A nanobody against a nuclear transport factor 2 family protein

The starting design was a 113-residue nanobody, modelled with all three CDR loops against a nuclear transport factor 2 family protein from Sinimarinibacterium flocculans.

Target sequence: MKAIDCAEIERQCSQLVAKFALYVDHRRYADVLALFTSDGSFSRPGLSVSGRQQMSAWLDSRPGNWVTCHFCGPTVFETMDAGEARAVTCVTVYQGEESAGSIPRLELPAALVEYQDVFRRTDDGWRIASRNVKPIMAKGAS

Starting nanobody: QVQLQESGGGLVQAGGSLRLSCAASGNIFGLIDLGWYRQAPGKEREFVAAIASFGLTNYADSVKGRFTISRDNAKNTVYLQMNSLKPEDTAVYYCASGFWLYWGQGTQVTVSS

Predicted starting complex, target first:
């Protein structure tokens, strides 16, 4: 029996978080989907998608002139075993509107959130099984 | 900056219908996902319905089959058709966008018995 290698689990799952940010910001949506299990889910207030078809439709709906930059803090693991890990990552999202290929003006962050992630081990490595996005700071009446 | 303006609230008898509108203006990113929340006196604000720009809808269990959310992307407007209204649906209804970055000021819906 091999012991649970917590450092390796942490390394692989933290890479999933970092890769999501890079891939989504670069519009590499097939690569984003590959980070999730086939039945994986993503939810936030007002949006819940599950499985490849819904996730693909969600990603493809992102406006073509929308520029985002996800700044992720360190991923903090709450539980970890050989088949499942759970973690929280603080994320700051910047956004802007591209016109004719120009770099958008830097504005205040669109959102400050937590990614509440469940990771699952598969035959092909670790994958995101579910992500719940929890808003921390939001503009508006409430 | 996204601005959200609700309209269409009012007084209606139980069993009746009402249609709410939410006109959105400003930054396109606030229009990716739009939804409705409600808050009754003395209760916490609760989710009612949401619609993504690609058409996927989500409803709270308490309104499924009675409420229908739709959107007109050309007008940046979201609608909530409320049928078979009950006194329990009485609340201030708020339009919301994105990661709760933008909220409307609310419109009152009152359902009398």
């Amino acid at each position: 029996m091999k012991a649970i290698d917590c450092a390796e689990i942490e390394r692989q799952c933290s890479q999933l978080v970092a890769k999501f940010a890079l891939y989504v910001d670069h519009r590499r949506y097939a690569d984003v989907l590959a980070l999730f299990t086939s039945d994986g889910s993503f939810s936030r207030p007002g949006l819940s998608v599950s499985g490849r078809q819904q996730m693909s439709a969600w990603l493809d709906s992102r406006p073509g002139n929308w520029v985002t930059c996800h700044f992720c803090g360190p991923t903090v693991f709450e539980t970890m075993d050989a088949g499942e890990a759970r973690a929280v990552t603080c994320v700051t999202v910047y956004q802007g509107e591209e016109s004719a290929g120009s770099i958008p003006r830097l504005e205040l962050p669109a959102a400050l959130v937590e990614y509440q992630d469940v990771f699952r081990r598969t035959d092909d490595g670790w994958r995101i099984a579910s992500r719940n996005v929890k808003p921390i700071m939001a503009k508006g009446a409430s | 900056q996204v601005q959200l303006q609700e309209s269409g609230g009012g007084l209606v008898q139980a069993g009746g219908s009402l249609r709410l509108s939410c006109a959105a203006s400003g930054n396109i990113f606030g229009l990716i996902d739009l939804g409705w929340y409600r808050q009754a006196p003395g209760k916490e604000r609760e989710f009612v319905a949401a619609i993504a720009s690609f058409g996927l809808t989500n409803y709270a269990d308490s309104v499924k089959g009675r409420f229908t959310i739709s959107r007109d992307n050309a007008k940046n407007t979201v609608y909530l058709q409320m049928n078979s209204l009950k006194p329990e649906d009485t609340a201030v209804y708020y339009c919301a966008s994105g990661f709760w970055l933008y909220w409307g000021q609310g419109t009152q819906v009152t359902v009398s018995s």

In CDR1, F29 and I32 lay against the target's W66, and D33 formed a salt bridge with its R44. CDR2 set A50 against the target's G46, and F54 and L56 against a nearby helix. In CDR3, F99 rested on the target's strands and L101 on its A138. Numbering is sequential along each chain, without an antibody scheme. All structures and outcomes were computed, and none was tested experimentally. Each step mutated the parent, the best nanobody so far.

The first step combined L56I and Y102H. L56 had packed on the target's Q54, while Y102 had grazed its K139. The variant ranked far lower. I56 kept the Q54 contact, H102 met the target's G140, and the binder's N58 gained a hydrogen bond to the backbone of target S48. However, L101 left the target's A138, a loss that may have contributed.

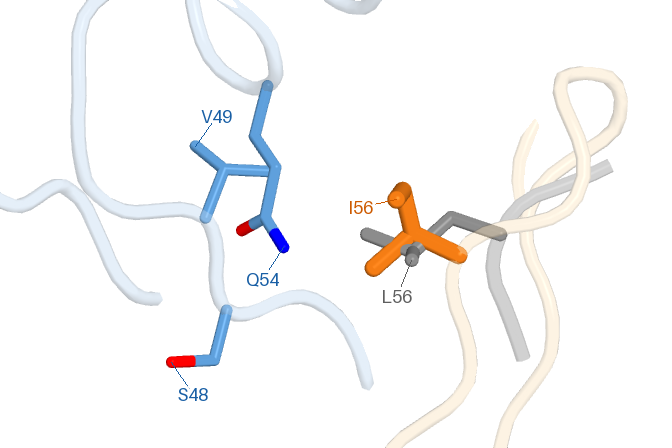
L56I near target S48, V49 and Q54, with the old side chain gray, the new one orange and target residues blue. These views use one predicted model apiece and draw its polar contacts as dashes; the text follows the consensus of the predictions, so the two can differ.

Next came D33G and Y102W, replacing the partner of target R44 and the tyrosine beside target K139. Predicted affinity fell sharply, and the complex could not be modelled with confidence. Glycine offers arginine no countercharge, a plausible cause, although the larger tryptophan may also have mattered.

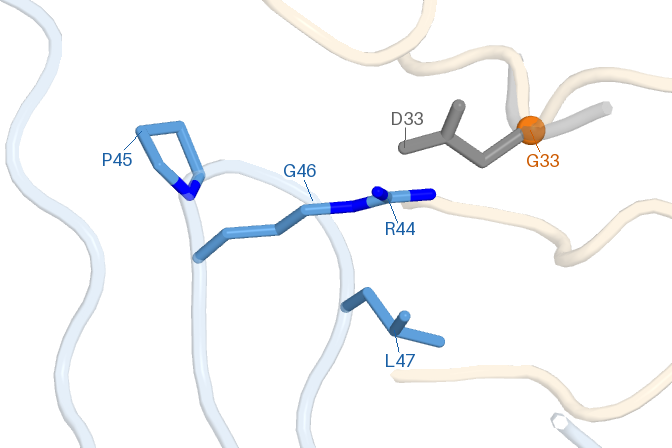
D33G, overlaid on the parent's pose, with target R44, P45, G46 and L47.

A52V and L101I changed an alanine that brushed the target's L47 and the leucine on its A138. This was a much poorer predicted binder. V52 still only brushed L47, while I101 traded the packing for a backbone hydrogen bond with target G140. These small differences do not readily explain so large a drop.

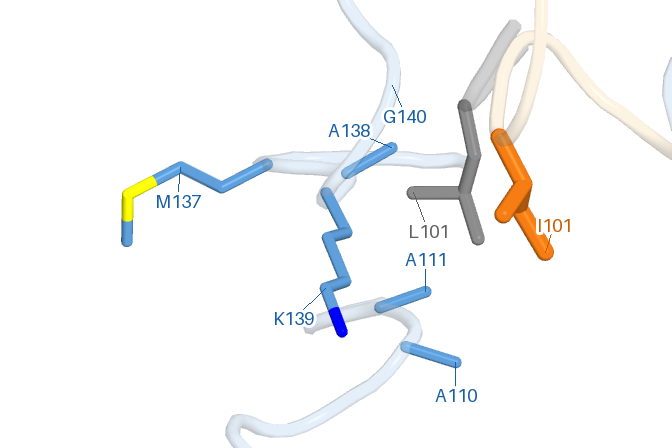
L101I with target A110, A111 and M137 to G140.

F54V and L56Q both altered CDR2, where F54 had lain among the target's L47, A57, W58 and S61, and L56 against its Q54. The pair ranked much lower and gave no reliable pose. Valine probably could not cover the surface that the ring had, and glutamine made the neighbouring position more polar.

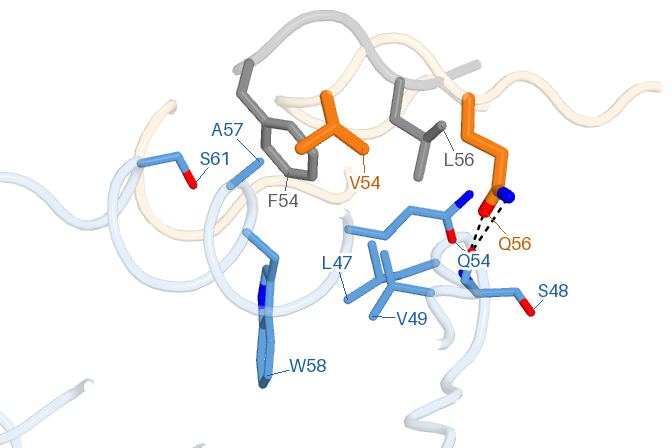
F54V and L56Q with target L47, Q54, A57, W58 and S61.

In the following step, I28S replaced a residue without a steady contact, and F99M replaced a ring lying on the target's R44, V113 and V133. Predicted affinity rose, making this the parent. S28 met the target's P63, and M99 its R44 and W66. The binder's W100 now packed on target V93 and hydrogen-bonded to target Q95. Flexible methionine may have let its neighbour settle, though the serine's share cannot be separated.

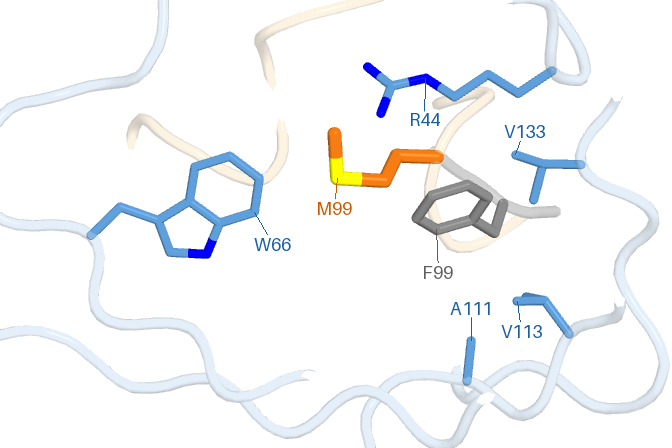
F99M with target R44, W66, A111, V113 and V133.

F29Y and F54L were then applied. F29 had touched the target's P63, W66 and Q95 to E97, and F54 its L47, A57, W58 and S61. The result ranked well below the parent. Y29 lost only P63, but L54 kept only S61, suggesting that leucine was a weak substitute for the ring along the helix.

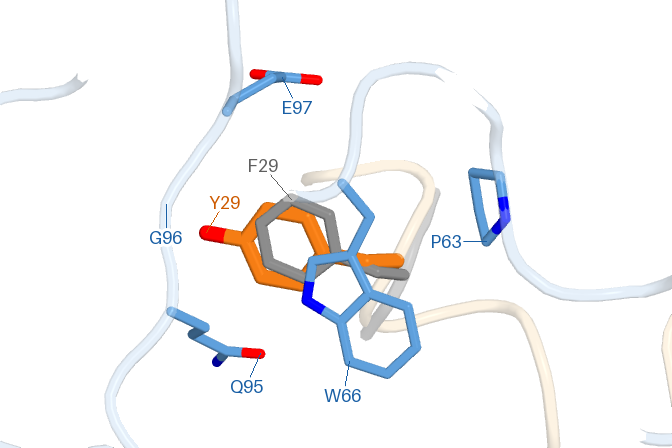
F29Y with target P63, W66, Q95, G96 and E97.

D33Q and A50H changed the acid paired with target R44 and the alanine against target G46. Predicted affinity dropped steeply, with no dependable pose. Glutamine can form hydrogen bonds but has no charge, and histidine may have been too bulky so near the target's backbone.

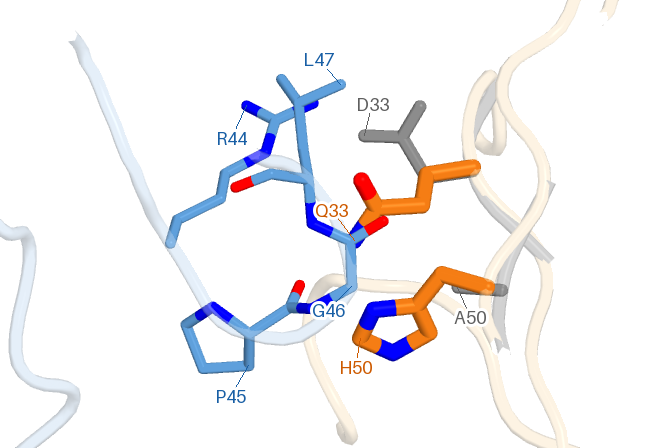
D33Q and A50H, overlaid on the parent's pose, with target R44 to L47.

D33S and F54T put small polar residues in place of the partner of target R44 and the ring beside target W58. The variant was a far poorer predicted binder, and its placement was uncertain. Losing either the charge pair or the broad nonpolar contact could account for this.

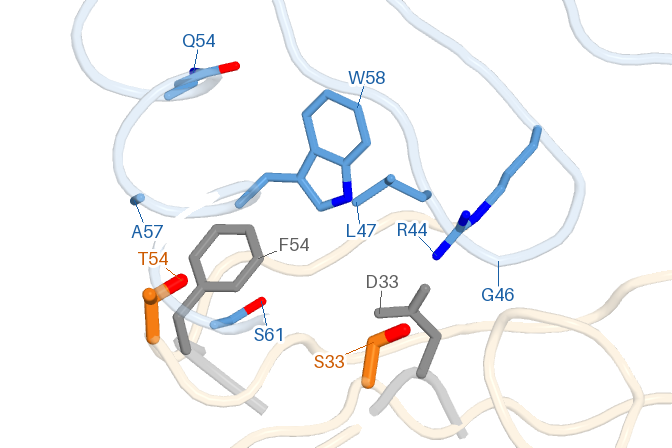
F54T and D33S with target R44, L47, A57, W58 and S61.

Another step joined D33E, at the salt bridge with target R44, to L101G, at a leucine then lying on target P135 and A138. It ranked higher and became the parent. E33 kept the bridge and also reached the target's L47, while G101 made a backbone hydrogen bond with its A141. S28 gained a hydrogen bond to target W66, M99 moved from W66 toward target P45 and V133, and F29 and I32 left target P63. The longer acid, the more flexible backbone, or both may have allowed a closer fit.

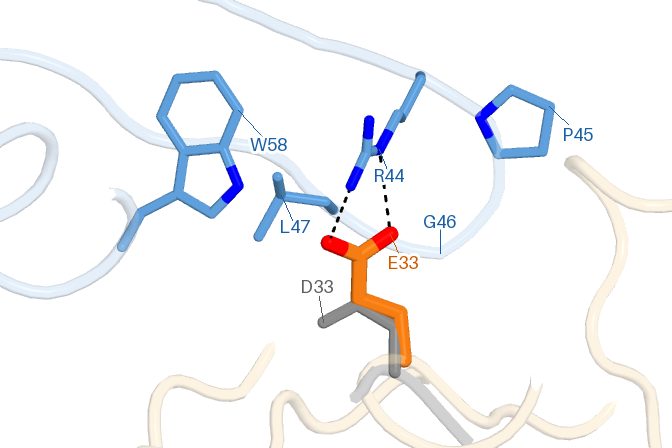
D33E with target R44, G46, L47 and W58.

A52P and G101L replaced the alanine near target L47 and the glycine bonded to target A141. Predicted affinity fell a long way. P52 only skimmed the target's G46 and L47, and L101 returned to its P135 and A138. Despite some added packing elsewhere, the A141 bond and the recent gains of S28 and M99 disappeared. This reversal suggests that glycine had supported them, although proline could also have strained CDR2.

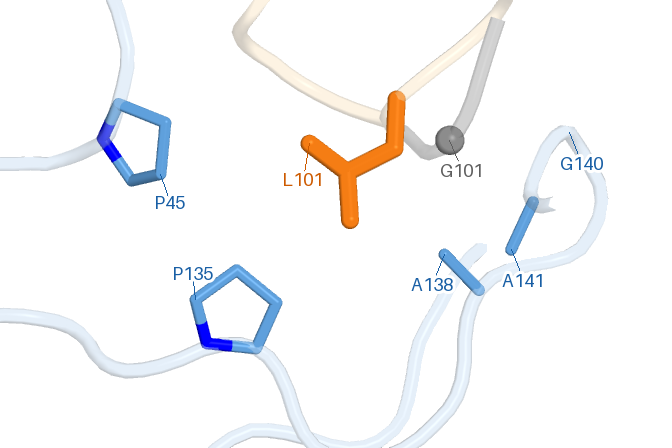
G101L with target P45, P135, A138, G140 and A141.

M99L and W100I addressed CDR3. M99 had touched the target's R44, P45, V113 and V133, while W100 lay on its V93, Q95, A110 and A111 and bonded through the backbone to its G140. The variant ranked far lower, without a credible pose. Both replacements were hydrophobic, so shape and reach probably mattered as well as nonpolar character.

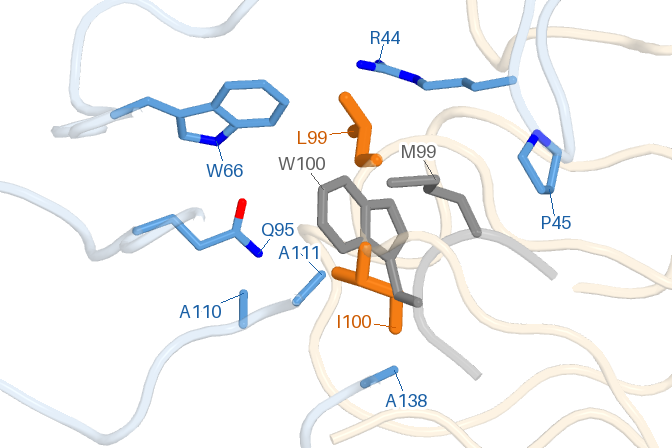
W100I and M99L with target R44, P45, Q95, A110 and A111.

S28L and F54R exchanged a serine hydrogen-bonded to target W66 and E97, and the ring against the target's helix. A much poorer predicted binder resulted. L28 scarcely reached target Q95, and R54 touched target S61 and hydrogen-bonded to the backbone of target D60. The binder's L31 and L56 found new contacts, but F29 left the target's W66, Q95 and G96. The pose seems to have shifted once the hydroxyl and ring were gone.

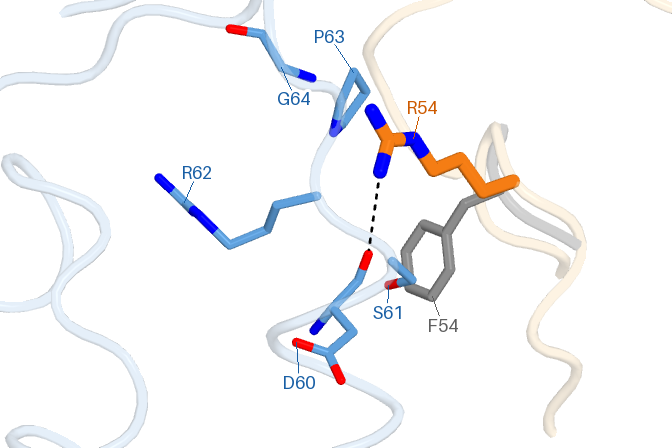
F54R with target D60 to G64, the parent overlaid on the new pose.

F29L and G98S followed. F29 had rested on the target's W66, T68, Q95 and G96, and G98 had just touched its P45. This was a better predicted binder and was carried forward. L29 retained W66 and Q95, S98 remained marginal, and W100 lost its packing on target Q95. The contacts do not explain the gain, but a ring appeared unnecessary at position 29.

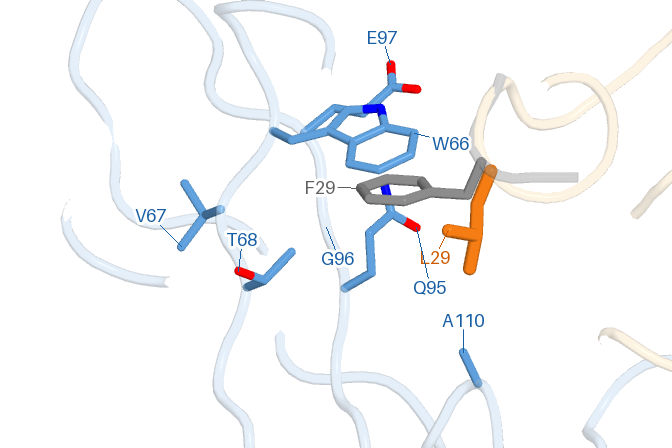
F29L with target W66, T68, Q95 and G96.

E33S and G101F replaced the acid that engaged target R44, G46 and L47, and the glycine bonded to target A141. Predicted affinity fell heavily, and no trustworthy pose emerged. As in every other variant without an acid at 33, an unpaired R44 was a likely cause, perhaps compounded by bulk at 101.

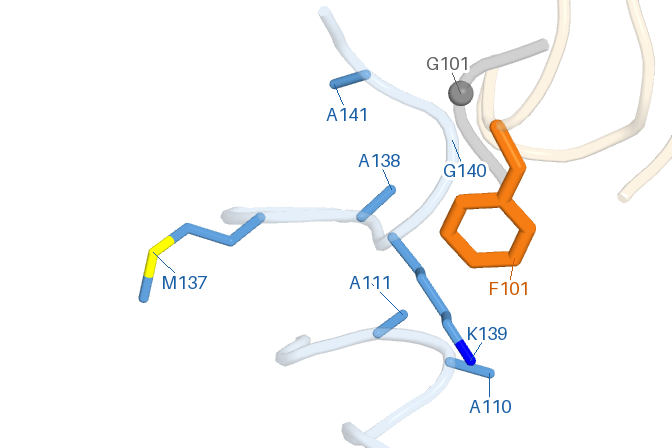
G101F, overlaid on the parent's pose, with target A110, A111 and M137 to A141.

S53W and W100Q changed a serine that grazed target S61 and the tryptophan on target V93, A110 and A111. The design ranked much lower and lacked a convincing pose. Glutamine would cover that nonpolar patch poorly, and the new tryptophan may have crowded the helix.

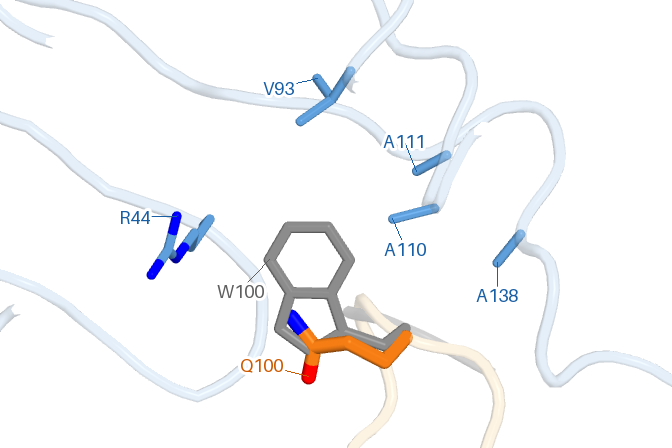
W100Q, overlaid on the parent's pose, with target R44, V93, A110 and A111.

L29Y and A50K altered the leucine on target W66 and Q95 and the alanine on target G46. The variant was a far poorer predicted binder, with its position unresolved. Lysine may have brought unwelcome bulk and positive charge near target R44, though tyrosine at 29 had also accompanied an earlier decline.

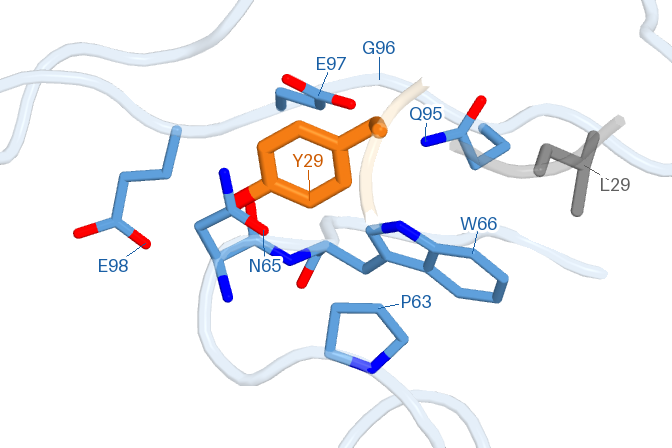
L29Y, overlaid on the parent's pose, with target P63, W66 and Q95 to E97.

The best design overall carried I28S, F29L, D33E, G98S, F99M and L101G. It ranked far higher than the start, and its interface was predicted with confidence.

Final nanobody: QVQLQESGGGLVQAGGSLRLSCAASGNSLGLIELGWYRQAPGKEREFVAAIASFGLTNYADSVKGRFTISRDNAKNTVYLQMNSLKPEDTAVYYCASSMWGYWGQGTQVTVSS

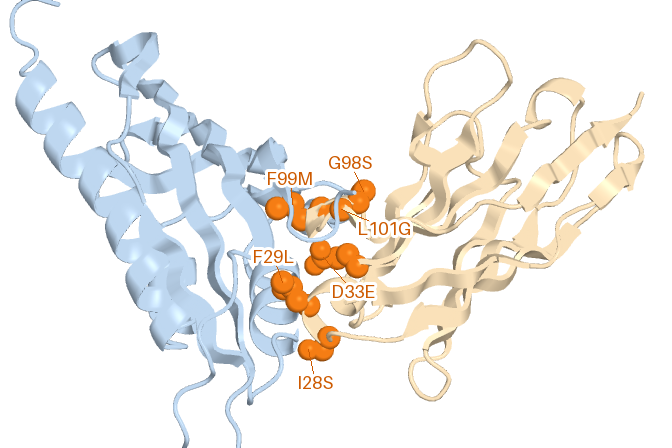
The final complex, with the target pale blue, the binder pale orange and side chains that differ from the start as orange spheres.

Because mutations came in pairs, preferences at single positions remain inferences. The predictions favor an acid at binder position 33, glutamate in the best design, opposite the target's R44, and phenylalanine at 54 against its L47, A57, W58 and S61. In CDR3, they favor flexible methionine at 99 beside the target's R44 and V133, tryptophan at 100 over its V93, A110 and A111, and glycine at 101, bonding through the backbone to its A141. Around the target's W66, they favor a small hydrogen-bonding residue at 28 and leucine at 29. They weigh against neutralizing position 33, replacing the rings at 54 or 100, placing tyrosine at 29, and adding bulk at 50 or 101.